# Nanobody variants against the translation factor SUI1

The target is the protein translation factor SUI1 homolog from Liliopsida.

Target sequence: MSDLDVQVPTAFDPFAEANAEDSGAGAGSKNYVHVRVQQRNGRKSLTTVQGLKKDYSYNKILKDLKKEFCCNGTVVQDPELGQVIQLQGDQRKNVATFLVQAGLAKKESIKIHGF

Starting nanobody, numbered sequentially along the chain: ELQLVESGGGLVQAGGSLTVSCAASGFTGAALIEGWSRQAPGKERELVAGINIVGFTYYADTVKGRFTISRDNAKNTLYLQMNSLKPEDTAMYYCARKALIRGTLIAPYYWGQGTQVTVSG

Predicted structure:
Amino acid sequence: MSDLDVQVPTAFDPFAEANAEDSGAGAGSKNYVHVRVQQRNGRKSLTTVQGLKKDYSYNKILKDLKKEFCCNGTVVQDPELGQVIQLQGDQRKNVATFLVQAGLAKKESIKIHGF
Amino acid sequence: ELQLVESGGGLVQAGGSLTVSCAASGFTGAALIEGWSRQAPGKERELVAGINIVGFTYYADTVKGRFTISRDNAKNTLYLQMNSLKPEDTAMYYCARKALIRGTLIAPYYWGQGTQVTVSG
């Protein structure tokens, strides 16, 4: 019985307004979240995510990303960038959409980079 | 069989405290946002509090400092602790969840049936 999603009359998104008003879900600053892809020899691509707020749980975010996109991944510690999420494959669109929908970054604060 | 079931509502004296709970079941995708709304008689439903996937919270100005949202992931249960209750807090309290349909980027909102909180005095 999966009927709970029938006809919700009013959308509820506390972070739609909070993102617009700098609730702390994004950085609330000029800092950007950078989503990059690298292609390595052997045709495998990696997607990296850097610049999320440092007090976020990167391991929780990674766990959900891996589960939802069925990909491998890890969190690495970079001496200059801090924690960086790495995902197997080109996950740029998936990650950007997930971060916005979850209220973890504003759309305008995400920079998507190519190779 | 996705379900959100609120409980813990009741009658309480002004200045008192109450905790309402929302048990979630059947969800397989990530819960991106969880929260509470309320609707008083003759008024529009209003947002009360929310919590995102990493635990960051939002509160309406009318409840900030008095209400606390929290979540127990092991029990898949969302809580709203309500302190210093006022008669104007009287409302039906609804639990809501924005959750991914697993394997997709579609995240609809789901609502519970509500639990009544009545503050007298």

All structures and binding effects described here are computed predictions, not laboratory measurements.

## 1. I33N and L100R

The binder's Ile33, in CDR1, rests against target Pro14 and Phe15, while its Leu100, in CDR3, meets target Glu68 and Phe98. Replacing them with asparagine and arginine is predicted to impair binding, so the starting design remains the parent.

Asn33 loses target Pro14. Arg100 forms a salt bridge with target Glu68 and trades Phe98 for Phe69. The new charge pair may not repay the loss of hydrophobic surface, though neither substitution can be blamed alone.

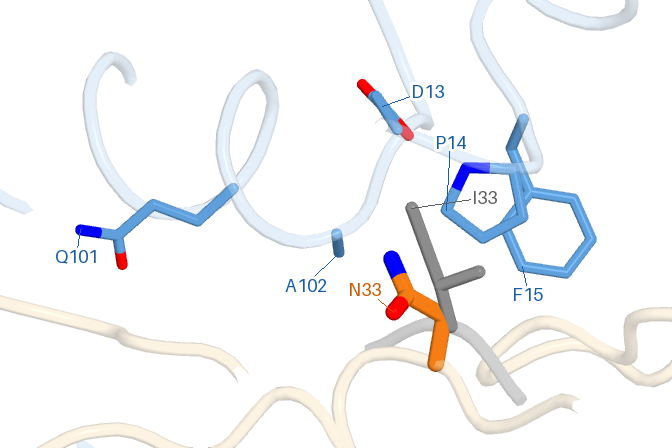
I33N near target Pro14, Phe15 and Ala102, with the old side chain in gray, the new one in orange and target residues in blue. Only one of the repeated predictions is pictured each time, with dashes for its possible hydrogen bonds; the description keeps to bonds found in a majority of the models.

## 2. A30V and Y109W

In CDR1, Ala30 touches target Glu68 and hydrogen-bonds to it through the backbone. In CDR3, Tyr109 lies against target Phe12 and Asp13, hydrogen-bonding to Asp13 and to the Phe12 backbone. The predicted effect of enlarging both is positive, and this mutant becomes the parent.

Val30 additionally reaches target Asp64. Trp109 gives up the hydrogen bond to target Asp13 but extends to Pro14. Burying more nonpolar surface probably helps, although the credit belongs to the pair.

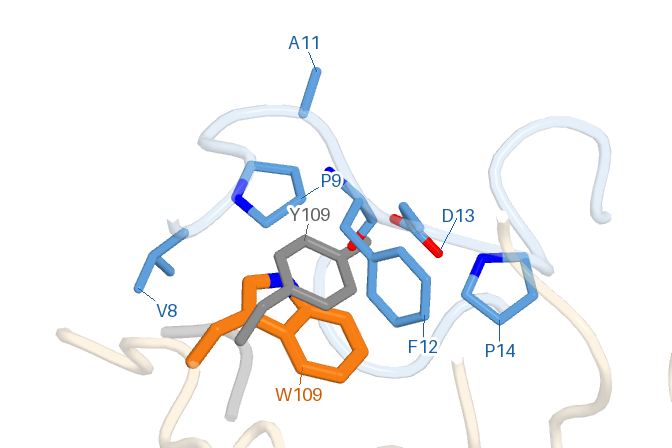
Y109W beside target Phe12, Asp13 and Pro14.

## 3. G29S

Gly29 in CDR1 only grazes target Glu68. Serine here is expected to enhance affinity, and it is carried forward.

Ser29 hydrogen-bonds to that glutamate, a plausible source of the gain, since a hydroxyl suits a carboxylate. Other contacts shift too: binder Lys98 gains a hydrogen bond to target Gln101 as binder Leu105 loses one, and binder Leu100 moves from target Phe98 to Phe69.

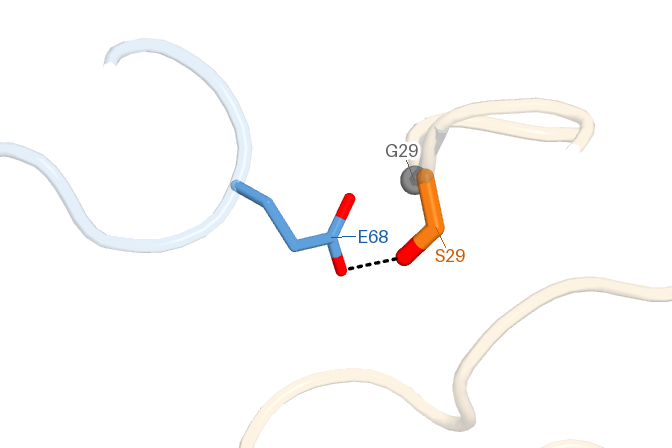
G29S next to target Glu68.

## 4. I51Y and I53Q

Both substitutions fall in CDR2. Ile51 hardly reaches target Phe15, whereas Ile53 nestles among target Ile61, Asp64, Phe98 and Leu104. The mutant is far less likely to bind, by the model.

No reliable bound arrangement emerges. Glutamine may be too polar for this largely greasy patch, or tyrosine may disturb the nanobody's own packing; the two effects cannot be separated.

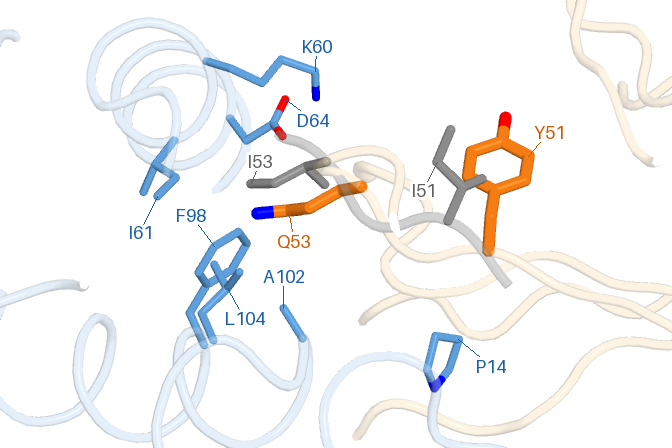
I51Y and I53Q with target Ile61, Asp64, Phe98 and Leu104.

## 5. T57S

Thr57 in CDR2 makes only glancing contact with target Phe15. Trimming it to serine leaves predicted binding about the same, and the parent keeps threonine.

Ser57 is just as peripheral, suggesting that the missing methyl group does little. Binder Lys98 loses its hydrogen bond to the backbone of target Gln101, at no evident cost.

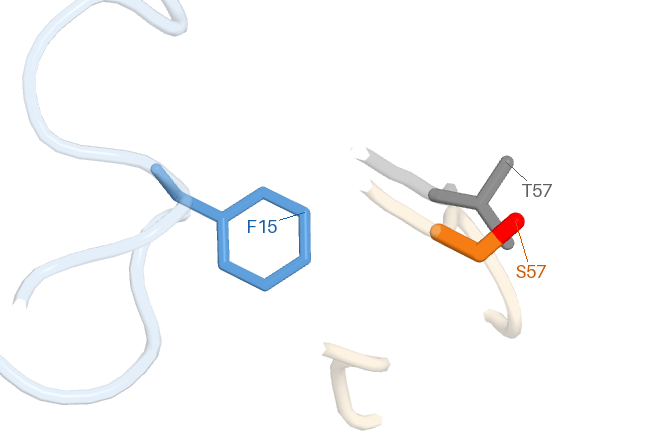
T57S near target Phe15.

## 6. L32D

Leu32 in CDR1 sits against Phe98, Gln101 and Ala102 on a target helix. Aspartate in its place is predicted to impair binding severely.

The model can no longer place the nanobody with confidence. The likely reason is that a carboxylate must shed water to occupy this spot, and the phenyl and methyl groups there offer little in return.

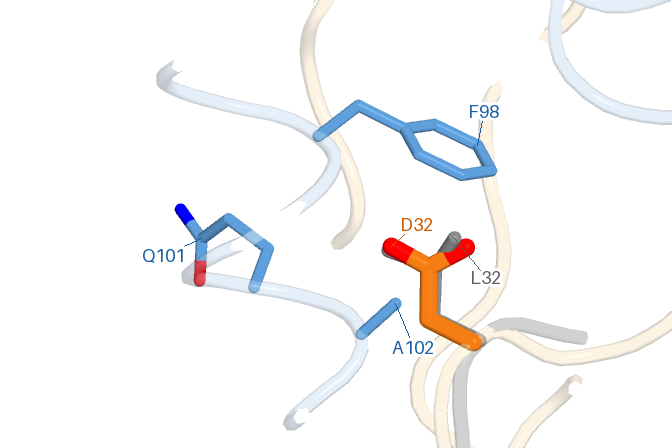
L32D overlaid on the parent's pose, with target Phe98, Gln101 and Ala102.

## 7. V30M

The parent's Val30 touches target Asp64 and makes a backbone hydrogen bond to target Glu68. With methionine here, the mutant greatly underperforms in silico.

Met30 reaches target Lys67 as well as Asp64, but the backbone hydrogen bond disappears, and binder Leu100 leaves target Phe69. The longer side chain may push CDR1 out of position against the helix.

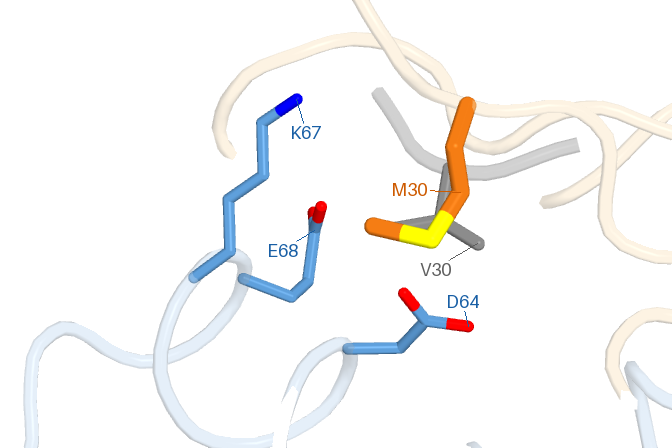
V30M alongside target Asp64, Lys67 and Glu68.

## 8. T57Y

Binder Thr57, at the fringe of target Phe15, now becomes tyrosine. The predicted effect is strongly negative.

The ring gains no real contact, and framework Ser37 loses touch with target Phe12. These small changes do not explain so large a drop. Since serine is tolerated, bulk may be the problem.

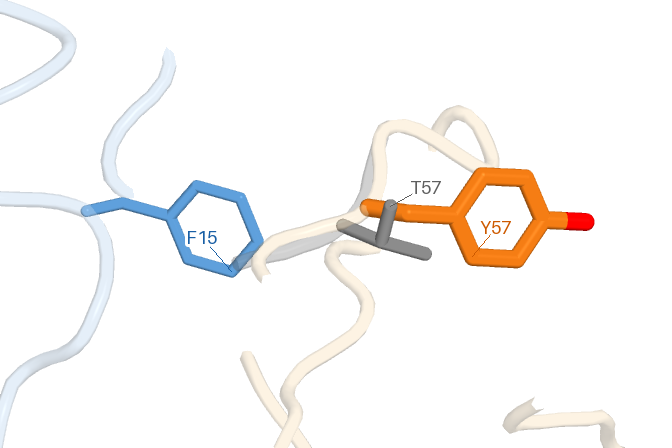
T57Y near target Phe15.

## 9. V30S

Serine replaces the binder's Val30, putting a hydroxyl where methyl groups meet target Asp64. This is expected to reduce affinity.

Ser30 hydrogen-bonds to target Asp64 and keeps the backbone bond to Glu68. However, binder Lys98 loses a hydrogen bond to target Gln101, and binder Leu100 loses target Phe69. Taken with the methionine result, this suggests that position 30 prefers a compact, nonpolar side chain.

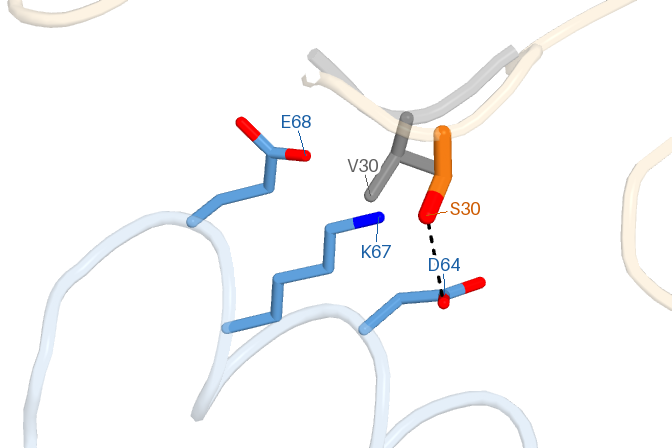
V30S alongside target Asp64, Lys67 and Glu68.

## 10. I53D

Binder Ile53, lodged among target Ile61, Asp64, Phe98 and Leu104, changes to aspartate. By the model, binding becomes far less likely.

The predicted complex is too uncertain to show contacts. Aspartate would bring a charge into a hydrophobic patch and sit near the target's own negative Asp64, and both are probably costly.

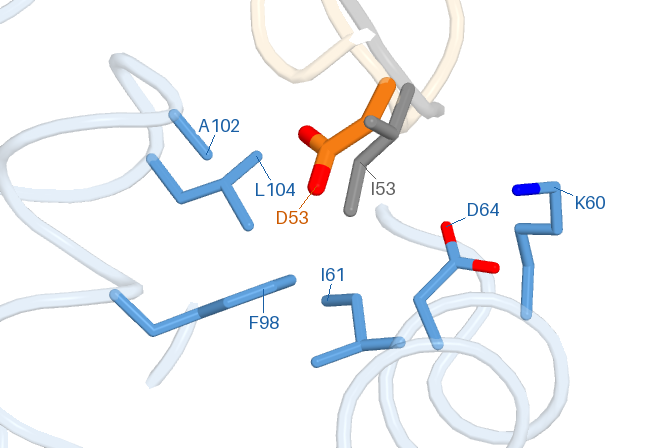
I53D overlaid on the parent's pose, with target Ile61, Asp64, Phe98 and Leu104.

## 11. F56I

Phe56 in CDR2 leans on Asp55 and Tyr56 in a target loop. The predicted effect of isoleucine is roughly neutral, so the parent stands.

Ile56 keeps target Tyr56 and exchanges Asp55 for Phe15. An aromatic ring appears to be dispensable here.

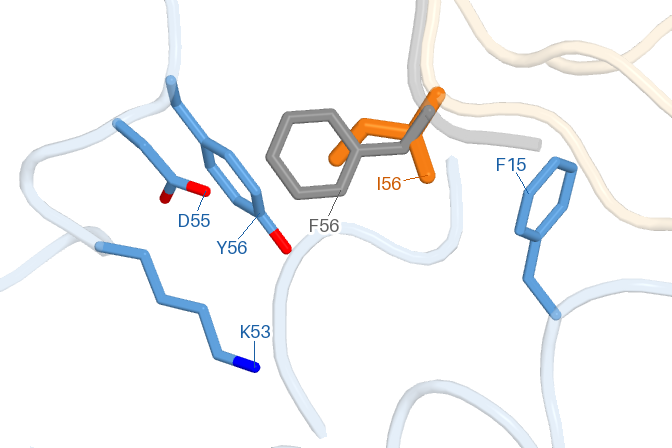
F56I among target Phe15, Asp55 and Tyr56.

## 12. N52I and V54Q

In CDR2, Asn52 contacts target Phe15, and Val54 fits against target Tyr56, Ile61 and Leu104. Making the first nonpolar and the second polar is expected to reduce affinity sharply.

The model finds no dependable pose. Glutamine may suit valine's hydrophobic surroundings poorly, and asparagine may help shape the loop, but either substitution could be responsible.

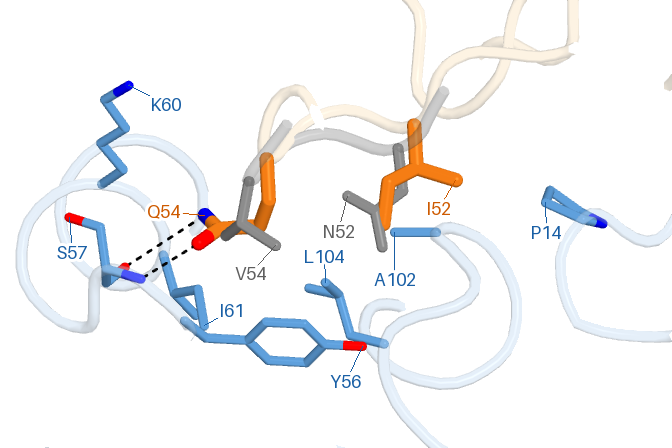
N52I and V54Q with target Pro14, Tyr56, Ile61 and Leu104.

## 13. F56H

Histidine takes the place of binder Phe56, beside target Asp55 and Tyr56. The mutant performs about as well as the parent in silico and is not adopted.

His56 still lies against target Tyr56 and now hydrogen-bonds to Asp55. That bond may do little more than replace interactions with water.

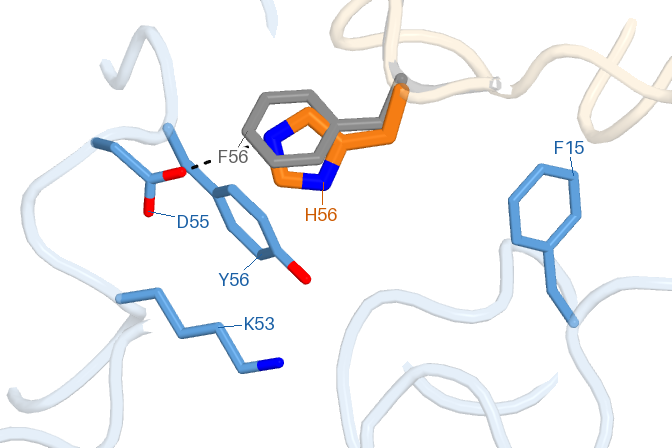
F56H beside target Asp55 and Tyr56.

## 14. I53R and Y58T

In CDR2, Ile53 contacts target Ile61, Asp64, Phe98 and Leu104, while Tyr58 rests on target Pro14. Substituting arginine and threonine is predicted to impair binding greatly.

Arg53 forms a salt bridge with target Asp64 but abandons the hydrophobic contacts. Thr58 touches target Phe15 and hydrogen-bonds to the Pro14 backbone. Lost packing at position 53 would fit the aspartate result, though the threonine may contribute too.

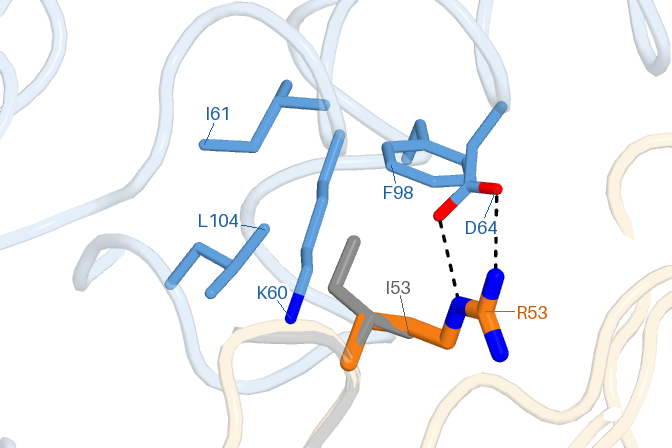
I53R among target Ile61, Asp64, Phe98 and Leu104.

## 15. F56W

Binder Phe56, next to target Asp55 and Tyr56, grows to tryptophan. Expected affinity is essentially unchanged, and phenylalanine stays.

Trp56 contacts target Lys53 and Tyr56. Every residue tried here keeps that tyrosine contact, which may be all the position needs.

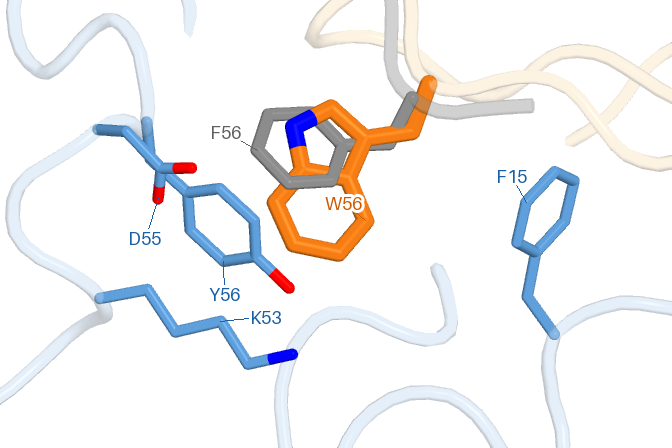
F56W beside target Lys53, Asp55 and Tyr56.

## 16. V54Q and Y110W

Binder Val54 meets target Tyr56, Ile61 and Leu104, while Tyr110 in CDR3 has no consistent partner on the target. Changing them to glutamine and tryptophan has a strongly negative predicted effect.

Gln54 keeps valine's neighbors and adds a hydrogen bond to the backbone of target Ser57, while Trp110 remains unengaged. The contacts alone do not explain the drop. Burying an amide could be costly, as both mutants carrying V54Q suggest, but that substitution is never tested alone.

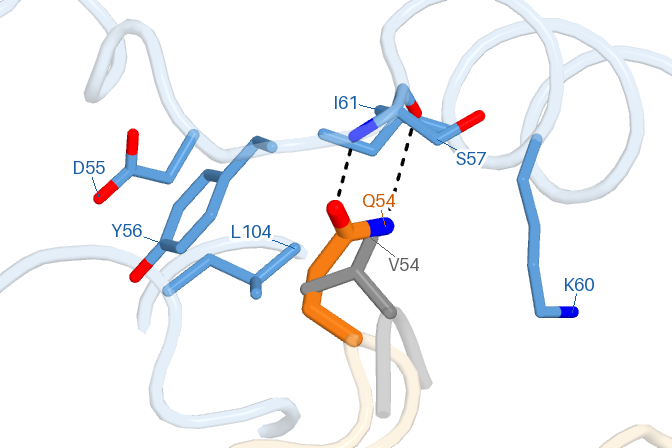
V54Q among target Tyr56, Ser57, Ile61 and Leu104.

## 17. L100F

In the parent, Leu100 of CDR3 lies against target Glu68 and Phe69. Phenylalanine is predicted to improve binding, making this mutant the new parent.

Phe100 keeps target Glu68 and leaves Phe69 for Thr97, Phe98 and Gln101. Binder Val30 also gains target Phe98. The broad ring probably fills the space between the two helices better, outweighing the contacts that binder Ala96 and Trp111 lose with target Phe12.

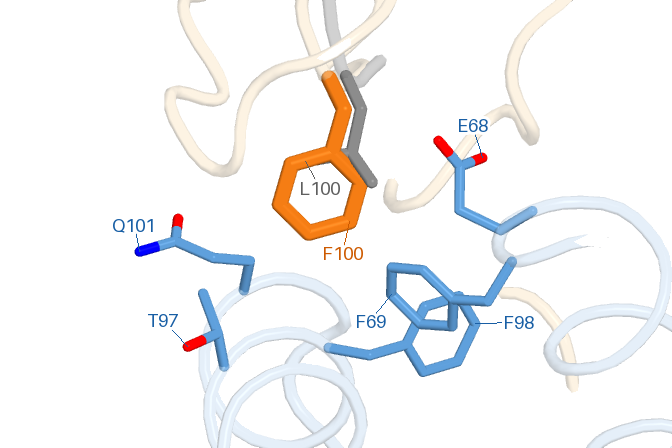
L100F among target Glu68, Phe69, Thr97, Phe98 and Gln101.

## 18. L105Q

Leu105 in CDR3 touches target Phe69, Lys93 and Thr97. With glutamine there, the mutant underperforms the parent by a wide margin in silico.

Gln105 hydrogen-bonds to target Asn94 and Thr97 but loses Phe69. The added polar bonds apparently cannot replace leucine's fit against the aromatic ring.

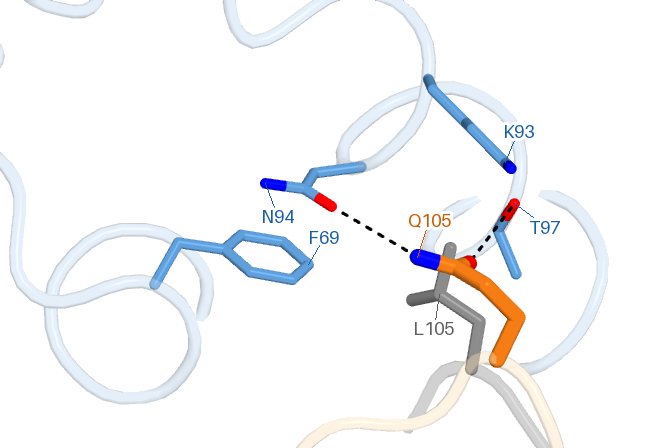
L105Q with target Phe69, Lys93, Asn94 and Thr97.

## The best design

Mutant 17 ranks highest, carrying G29S, A30V, L100F and Y109W. By the model, it is far more likely to bind than the starting nanobody, and its interface is predicted with confidence.

Final sequence: ELQLVESGGGLVQAGGSLTVSCAASGFTSVALIEGWSRQAPGKERELVAGINIVGFTYYADTVKGRFTISRDNAKNTLYLQMNSLKPEDTAMYYCARKAFIRGTLIAPWYWGQGTQVTVSG

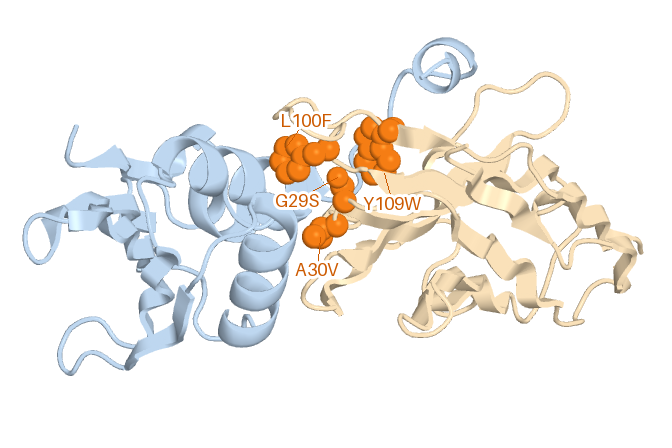
The final complex, with the target in pale blue, the binder in pale orange and side chains that differ from the start as orange spheres.

## What this target wants from a binder

The predictions favor hydrophobic coverage of the target's helices. Binder Leu32, Ile53 and probably Val54 supply aliphatic side chains for the patch around target Ile61, Phe98, Ala102 and Leu104. Nearby, binder position 100 does best with phenylalanine, and Leu105 covers target Phe69. Binder Ile33, Tyr58 and Trp109 cover the target's Phe12, Pro14 and Phe15, though their individual contributions are not isolated.

Beside target Asp64 and Glu68, the model prefers a small hydrogen-bond donor at binder position 29 and a compact valine at 30. Binder position 56 accepts varied side chains, while 57 appears to need a small one.

The predictions argue against long or bulky residues at binder positions 30 and 57, and against polar or charged replacements for the hydrophobic core of the interface, even when they offer a new hydrogen bond or salt bridge.